# Editing a minibinder against a DUF2867 domain-containing protein

Target, a DUF2867 domain-containing protein from Burkholderiales: MTLLRCAPPIQSRIHQNLAGADFADCYQFADPWPEHTALQAYLALAARTPGWMNALMALRNQTVRLVGLKHLGGMAPNQPAKPADAYRMGERVGIFSLLHAQADEVILFDDDKHLRVELSLFKHQVQGRAMVSLSTVVHIHNRLGKVYMAVVGPVHQRIVPLMLAQVVHG

Starting binder, 68 residues: HYTLAERFIKFLLRQFYRLAKKMRDRGVEDFTEEMFEIVVEAFRYAAEKNGISEETFEKLRREVEREI

The predicted pose of the binder on its target:
């Protein structure tokens, strides 16, 4: 299993949101769920969240509370669990809200006074191989968001590939 | 006295060290010393990108270790 660090694919919907982005990355890998829609694949990925990642998400929530970013959305549990086809536009999926849902691409977002974060799972073919491209795009709204991302961005860049390697068997 | 960036990095290190202790105490199976070190190195990289010297980063880290 090869994990490729790349730019968000030109044919993806998330690519249109790169204008003015302060942070963007993308990890591309062989599609583990070729029979799933993009939202089904996202939910499958989320369900495989390892214990250490859950702990880091708890750390992020604690950090947000203590540095005054308390309106970034909590780590509130996803309840109740439901199948992919039951979600509607704008509905919350975990800590994110659904922005775009097509068979080949799902985009989720969280937007507060400090940061807008958009996350995309895009299913596509590369040289006849079924691939997933997982993109993160961030727009910073203010100076506090800038300070936060100056530290958290580099941490994200080191942690996300490690999480994906565990989840995708890379 | 520490700069704003130095105080923020120290704060994040403190939160991570407390979290790491909790994970070790509860026996979280996939949280290894390798994972701990990777996260510490990510903070070291973030400190460098914010103009914090290696000496200062190590001082912050040792102070956090003594607190935990």
């Amino acid at each position: 299993m090869t994990l490729l660090r790349c730019a968000p694919p030109i044919q993806s919907r998330i690519h249109q949101n790169l204008a003015g982005a302060d942070f963007a990355d993308c990890y591309q890998f062989a599609d583990p769920w070729p029979e799933h829609t993009a939202l089904q694949a996202y939910l499958a990925l989320a369900a495989r969240t390892p214990g250490w990642m859950n702990a880091l998400m708890a750390l992020r929530n604690q950090t947000v509370r203590l540095v005054g970013l308390k309106h970034l959305g909590g780590m509130a549990p996803n309840q109740p669990a439901k199948p992919a086809d039951a979600y509607r536009m704008g509905e919350r999926v975990g800590i994110f809200s659904l922005l775009h849902a097509q068979a080949d691409e799902v985009i989720l977002f969280d937007d507060d006074k400090h940061l807008r974060v958009e996350l995309s799972l895009f299913k596509h073919q590369v040289q006849g191989r079924a691939m997933v491209s997982l993109s993160t795009v961030v727009h910073i709204h203010n100076r506090l968001g800038k300070v936060y991302m100056a530290v958290v961005g580099p941490v994200h860049q080191r942690i996300v590939p490690l999480m994906l390697a565990q989840v995708v068997h890379g | 006295h520490y700069t704003l960036a130095e105080r923020f990095i120290k704060f994040l290190l403190r939160q991570f060290y407390r979290l790491a202790k909790k994970m070790r105490d509860r026996g979280v199976e996939d949280f290894t010393e390798e994972m701990f070190e990777i996260v510490v190195e990510a903070f070291r990289y973030a400190a460098e990108k914010n103009g914090i010297s290696e000496e200062t980063f190590e001082k912050l880290r040792r102070e956090v270790e003594r607190e935990i």

The site on the target was largely helical and nonpolar. One stretch ran from P50 to G73 and included W52, A55, L56, L59 and the loop residues L69 and L72. The other ran from V147 to L162 and included Y148, V151, P154, V155, R158 and I159.

All structures and changes in binding described here were computed, and none was measured. A script chose the edits, and each trial was made on, and compared with, the best design so far. The starting binder had no reliably modelled position on the target.

## 1. F8A + M35D

What F8A + M35D did to predicted binding, relative to the start, was improve it. The binder now took a defined pose, with A8 in its first helix against the target's Y148, and D35 in its second helix against the target's W52. Removing a bulky ring may have let the first helix settle closer, but the edits came together and neither could be credited alone. Both were carried forward.

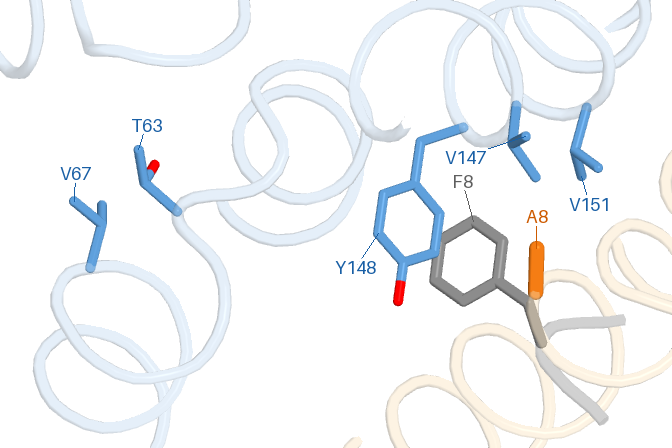
F8A in close-up near the target's V147, Y148 and V151, with the old side chain gray, the new one orange and target residues blue. Only one of the repeated predictions is pictured each time, with dashes for its possible hydrogen bonds; only those that persist from model to model count as bonds in the text.

## 2. F11Y + A42E

The F11Y + A42E mutant was classed as strongly affinity-reducing in the prediction. The binder's F11 had rested on the target's Y148, and its A42 on the target's V155, R158 and I159. The variant had no dependable pose. Glutamate can pair with arginine, but here it may have forced a charge between nonpolar side chains. The hydroxyl added at position 11 could also have contributed.

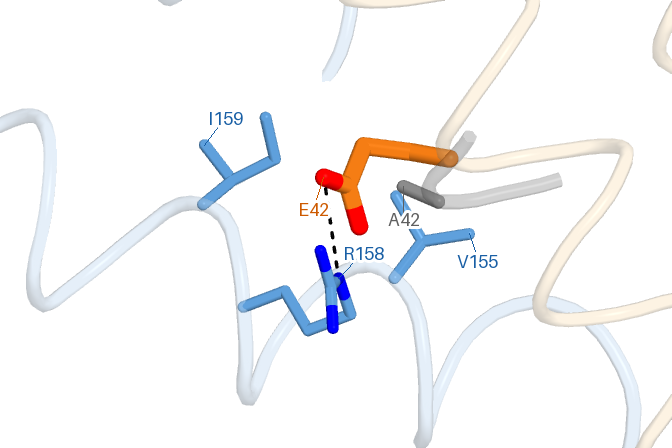
A42E beside the target's V155, R158 and I159.

## 3. D35T + F43M

Upon D35T + F43M, the complex was predicted to form less readily. The binder's D35 had touched the target's W52, and its F43 the target's V155, but the variant could not be placed with confidence. Flexible methionine may have replaced a rigid ring poorly, or threonine, which branches near the backbone, may have suited the second helix badly.

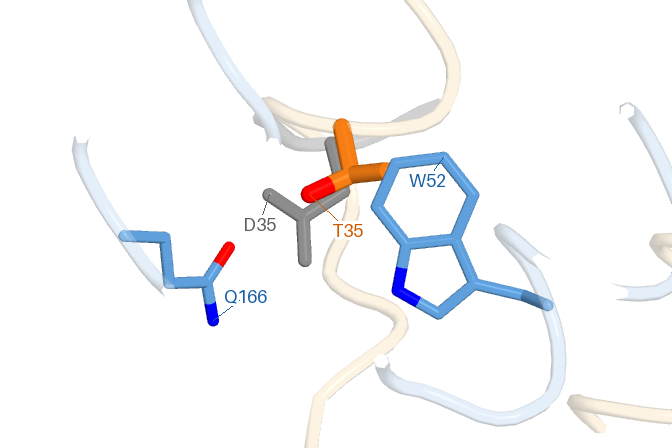
D35T with the target's W52 and Q166.

## 4. I9F + L19E

The effect of I9F + L19E was to reduce predicted binding. In the first helix, I9 had met the target's V151, while L19 lay against the target's A55, L56 and L72. The pose became uncertain. Burying a charge in such a greasy patch is usually costly, although the larger ring at position 9 was another possible cause.

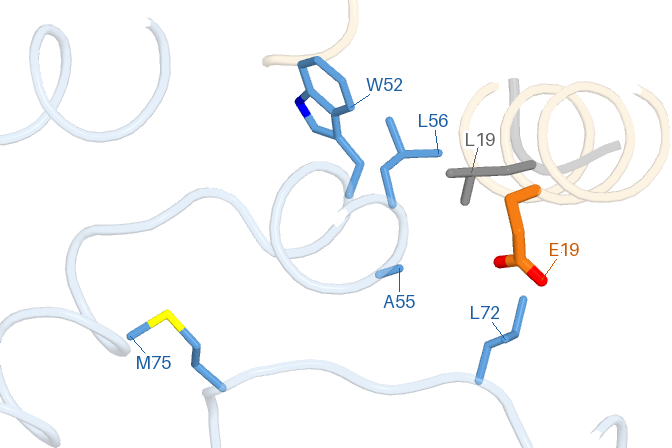
L19E among the target's W52, A55, L56 and L72.

## 5. A5F + F43K

The prediction put A5F + F43K among the affinity-reducing mutants. The binder's A5 had only grazed the target's V147 and V151, and its F43 had covered the target's V155. No clear pose remained. Lysine would have brought a charge to a nonpolar contact, and phenylalanine may have been too large for position 5.

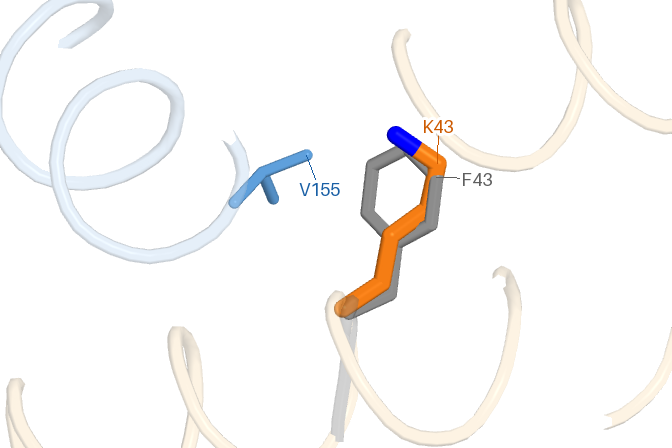
F43K near the target's V155, with the variant laid onto the earlier design's pose.

## 6. F11L + F16L

With F11L + F16L, the modelled complex formed less readily. These first-helix rings had lain against the target's Y148 and L56, respectively, and the variant had no settled position. Leucine kept both sites hydrophobic, so the loss suggested that size or flatness mattered at one or both.

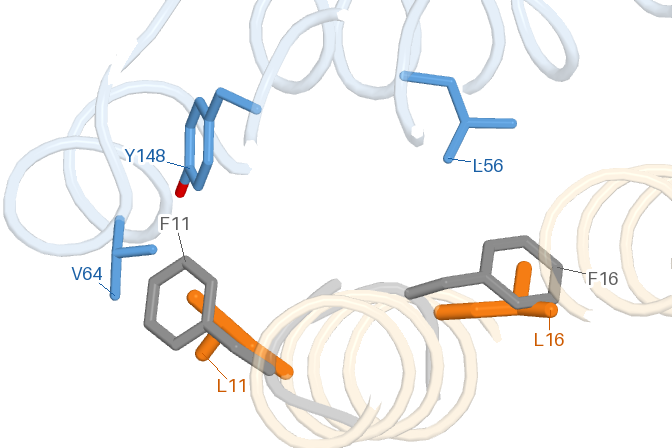
F11L and F16L with the target's L56, V64 and Y148.

## 7. A42W + A46Y

What A42W + A46Y did to predicted binding was reduce it sharply. The two alanines sat one turn apart in the second helix, A42 against the target's V155, R158 and I159, and A46 against its V151 and P154. Afterwards the pose was unreliable. Alanine lets helices approach closely, and large rings probably held these surfaces apart.

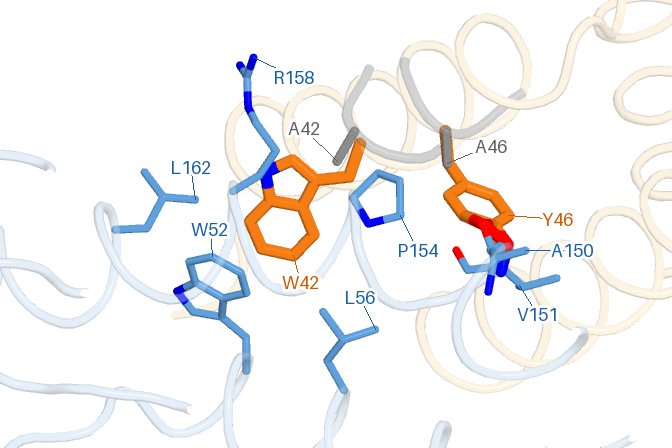
A42W and A46Y near the target's V151, P154, R158 and L162.

## 8. F11S + F43V

F11S + F43V was classified as affinity-reducing in the model. It removed the binder's rings that had touched the target's Y148 and V155, and left no trustworthy pose. Smaller side chains may have failed to fill those spaces. Each position had so far been changed only alongside another edit, so their separate importance remained an inference.

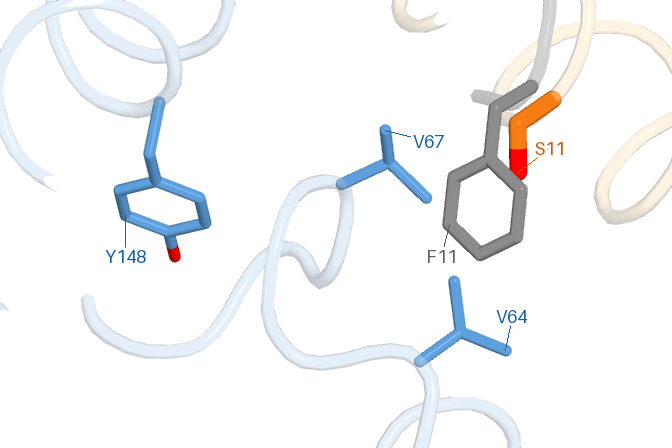
F11S beside the target's V64, V67 and Y148.

## 9. I38L

Upon I38L, the complex was predicted to form more readily. This second-helix residue touched the target's L162 both before and after, so the contacts did not explain the gain. Leucine has the same volume as isoleucine but branches farther from the backbone, which may have favored the helix or eased the fit. I38L was carried forward.

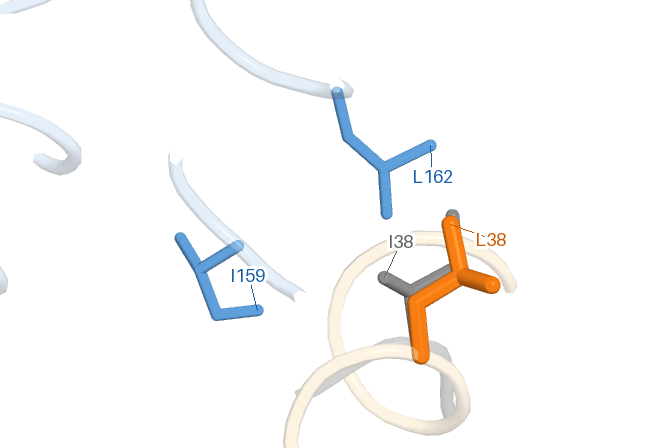
I38L with the target's I159 and L162.

## 10. L19I + K22R

The effect of L19I + K22R on predicted binding was a large reduction. The binder's L19 had touched the target's A55 and L72, whereas I19 kept only L72. The binder's K22 had also rested on that leucine, but R22 found no lasting partner. This end of the first helix seemed to have loosened, through either edit or both.

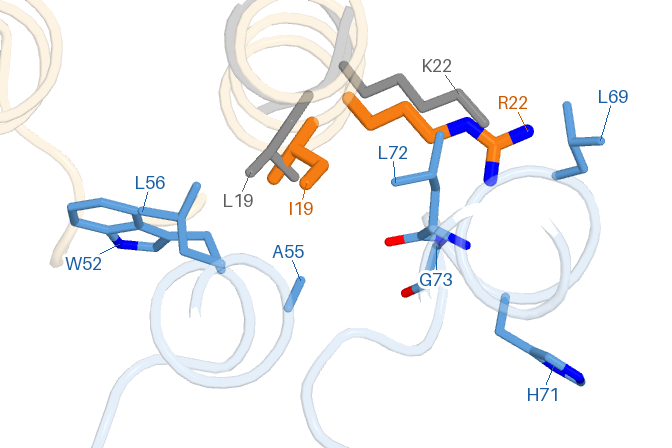
L19I and K22R near the target's A55, L56, L69 and L72.

## 11. F11M + A42P

The computed verdict on F11M + A42P was strongly affinity-reducing. In the best design so far, F11 only brushed the target's Y148, while A42 sat against the target's V155, R158 and I159. The variant lacked a convincing pose. Proline cannot donate the backbone hydrogen bond that a helix needs, making it the likelier cause, though it was not tested alone.

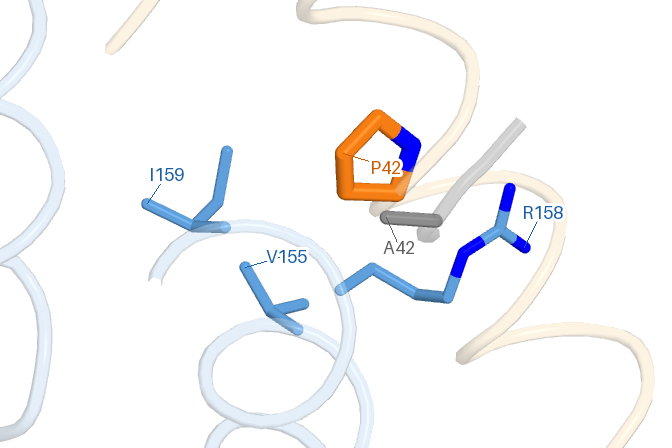
A42P beside the target's V155, R158 and I159.

## 12. A5I + I68V

After A5I + I68V, the modelled complex formed far more readily. Where the binder's A5 had only skimmed the target's V147 and V151, I5 sat firmly against V147. Position 68, the binder's last residue, made no persistent target contact in either form. A medium-sized hydrophobic group filling a gap at position 5 was thus a plausible explanation, although no variant isolated it. Both edits were carried forward.

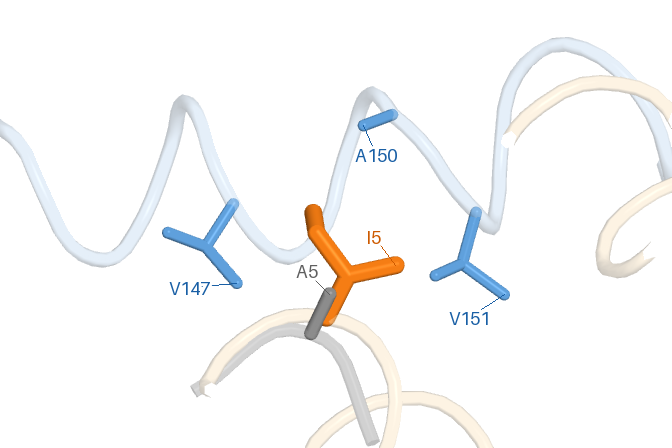
A5I with the target's V147, A150 and V151.

## 13. N50I

What N50I did to predicted binding was weaken it greatly. The binder's N50, in the second helix, had hydrogen-bonded to the backbone of the target's A150. Isoleucine's side chain cannot make that bond, and the pose became uncertain. This single edit suggested that a polar anchor mattered even at a largely hydrophobic site.

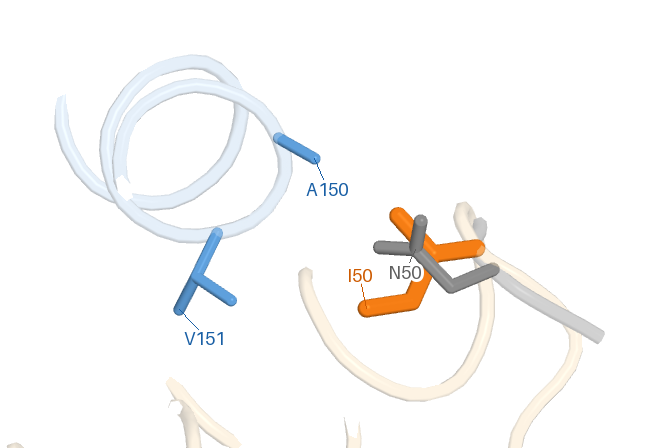
N50I next to the target's A150 and V151.

## 14. K22R + L60I

The K22R + L60I mutant was classed as affinity-neutral in the prediction. The binder's K22 now lay on the target's L69, and R22 did likewise, plausibly because both have long stems with nonpolar character. Position 60, in the third helix, had no regular target contact either way. The binder's L19 lost touch with the target's L72 at no evident cost. Neither edit was kept.

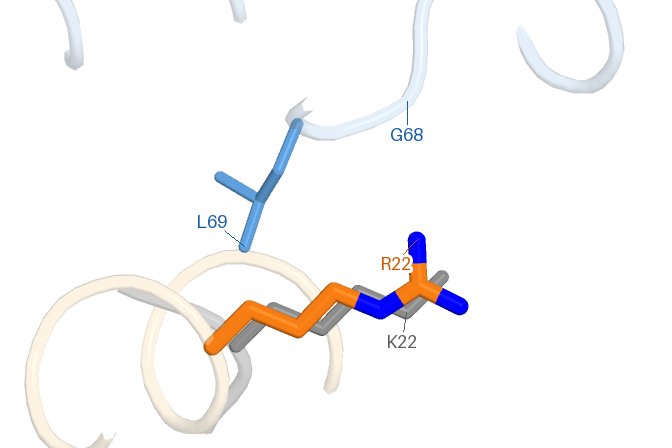
K22R near the target's G68 and L69.

## 15. Q15M + L19I

Upon Q15M + L19I, the complex was predicted to form less readily. In the first helix, Q15 had lightly touched the target's L59 and L66, and M15 made fuller contact with L59. The binder's I19 retained the leucine's target partners, A55 and L72. The contacts therefore left the decline unexplained.

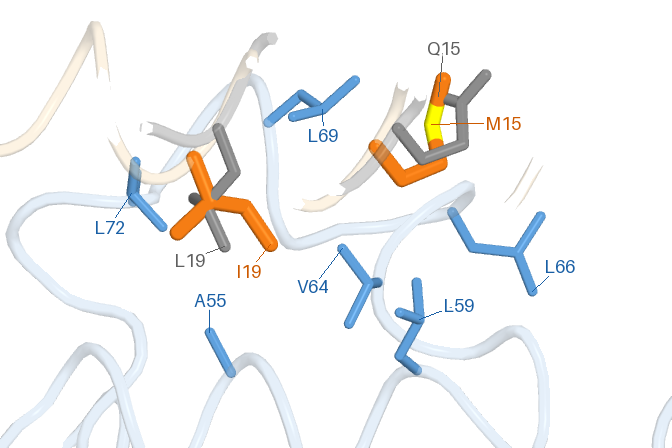
Q15M and L19I with the target's A55, L59, L66 and L72.

## 16. L19I + M23A

What L19I + M23A did to predicted binding was essentially nothing. The binder's I19 kept the target's A55 and L72 and also reached its W52 and L59, while A23 lost the methionine's contact with W52. Elsewhere, the binder's D30 met the target's P50, and its V39 met the target's I159. Trimming position 23 may have allowed a repacking in which gains offset losses. The pair was not kept.

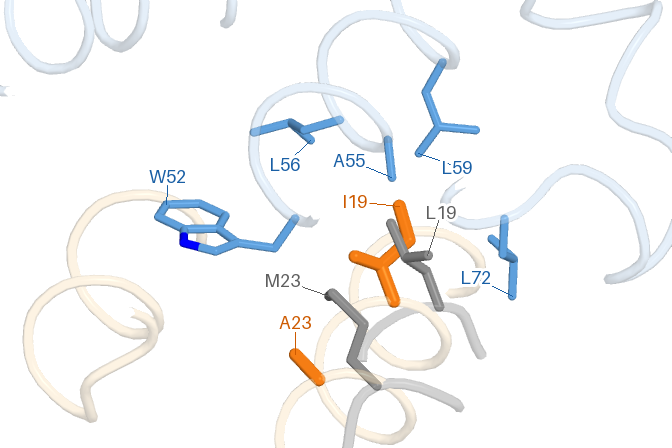
L19I and M23A among the target's W52, A55, L59 and L72.

## 17. L19I + K22R

On the present background, L19I + K22R was classified as affinity-reducing in the model. The binder's I19 exchanged the target's A55 and L72 for L59, and R22 lost the lysine's hold on the target's L69. The backbone hydrogen bond from the binder's D30 to the target's W52 also disappeared, suggesting that the disturbance spread into the binder's adjoining loop.

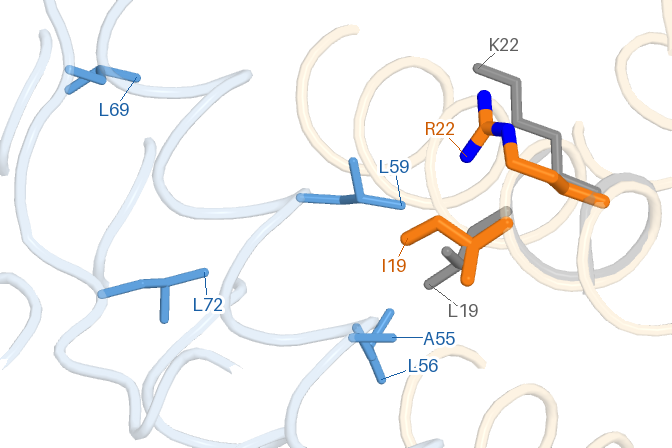
L19I and K22R with the target's A55, L59, L69 and L72.

## 18. K22R

With K22R alone, the modelled complex formed about as readily as before. The binder's R22 left the target's L69 and only glanced against its V64 and L72. That contact with L69 apparently contributed little, and arginine by itself did not account for the loss in trial 17. The lysine stayed.

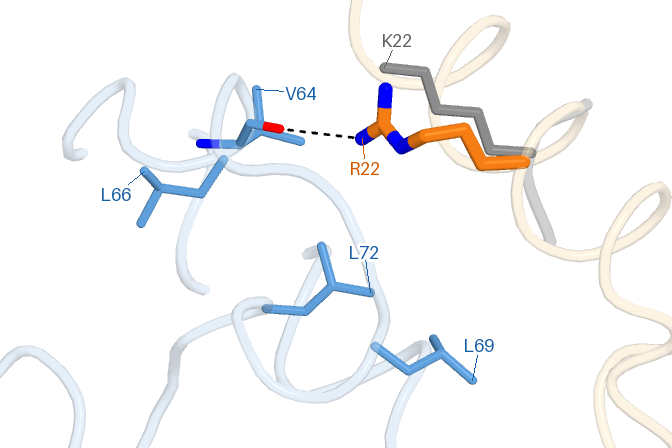
K22R near the target's V64, L66, L69 and L72.

## 19. L19I

The effect of L19I alone was to reduce predicted binding. The binder's L19 had spanned the target's A55 and L72, but I19 touched only A55. Isoleucine's earlier branch probably fitted this patch less well, with the neutral result in trial 16 suggesting that a neighboring edit could compensate. Beside I38L, this showed that the two isomers were not interchangeable in the predictions. The leucine stayed.

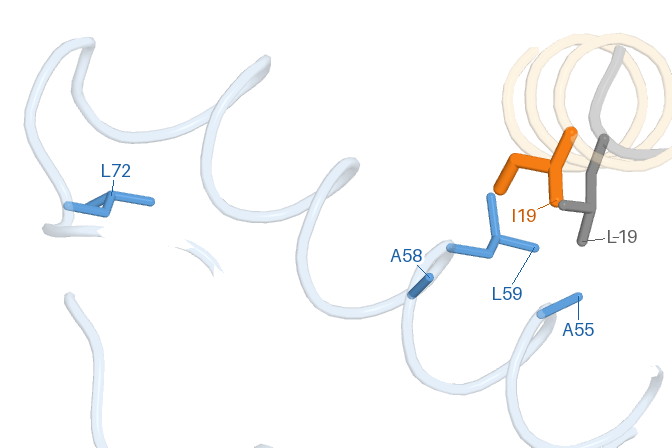
L19I with the target's A55, A58, L59 and L72.

## The resulting design

The best design overall came from trial 12 and carried A5I + F8A + M35D + I38L + I68V. It had a confidently modelled interface and was predicted to bind far better than the start.

Final sequence: HYTLIERAIKFLLRQFYRLAKKMRDRGVEDFTEEDFELVVEAFRYAAEKNGISEETFEKLRREVEREV

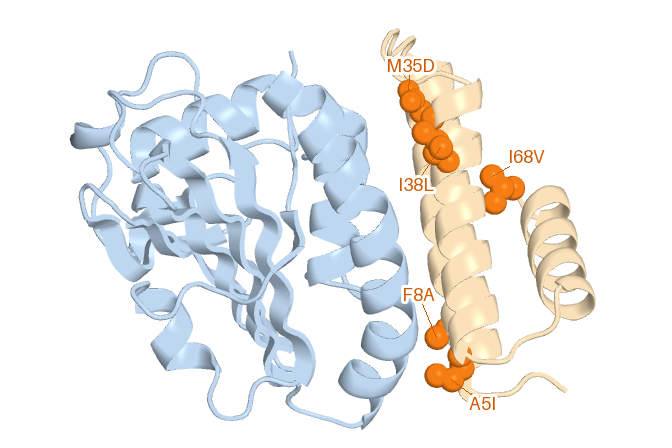
The whole final complex, with the target pale blue, the binder pale orange and side chains that differ from the start as orange spheres.

## What this target wanted from a binder

The predictions favored two helices presenting closely fitted nonpolar side chains. On the first, the binder's L4 and I5 met the target's V147, small A8 and aromatic F11 met Y148, and I9 met V151. The binder's L12 bridged both stretches of the site, though it was never varied. Leucine was preferred to isoleucine at position 19, against the target's A55 and L72, while position 22 accepted lysine or arginine.

The binder's M23, F31, D35 and V39 surrounded the target's W52, and its D30 added a backbone hydrogen bond. On the second helix, the predictions favored leucine at 38 against the target's L162, and asparagine at 50 to bond with the backbone of the target's A150. Paired edits also pointed, less conclusively, to keeping alanine at 42 and 46 and phenylalanine at 43, along the target's V151 to I159.

The changes to avoid, according to the predictions, were loss of the polar anchor at 50 and, with less certainty, charges at 19, 42 or 43, bulky rings at the close-fitting alanines, proline within the second helix and replacement of the interface phenylalanines.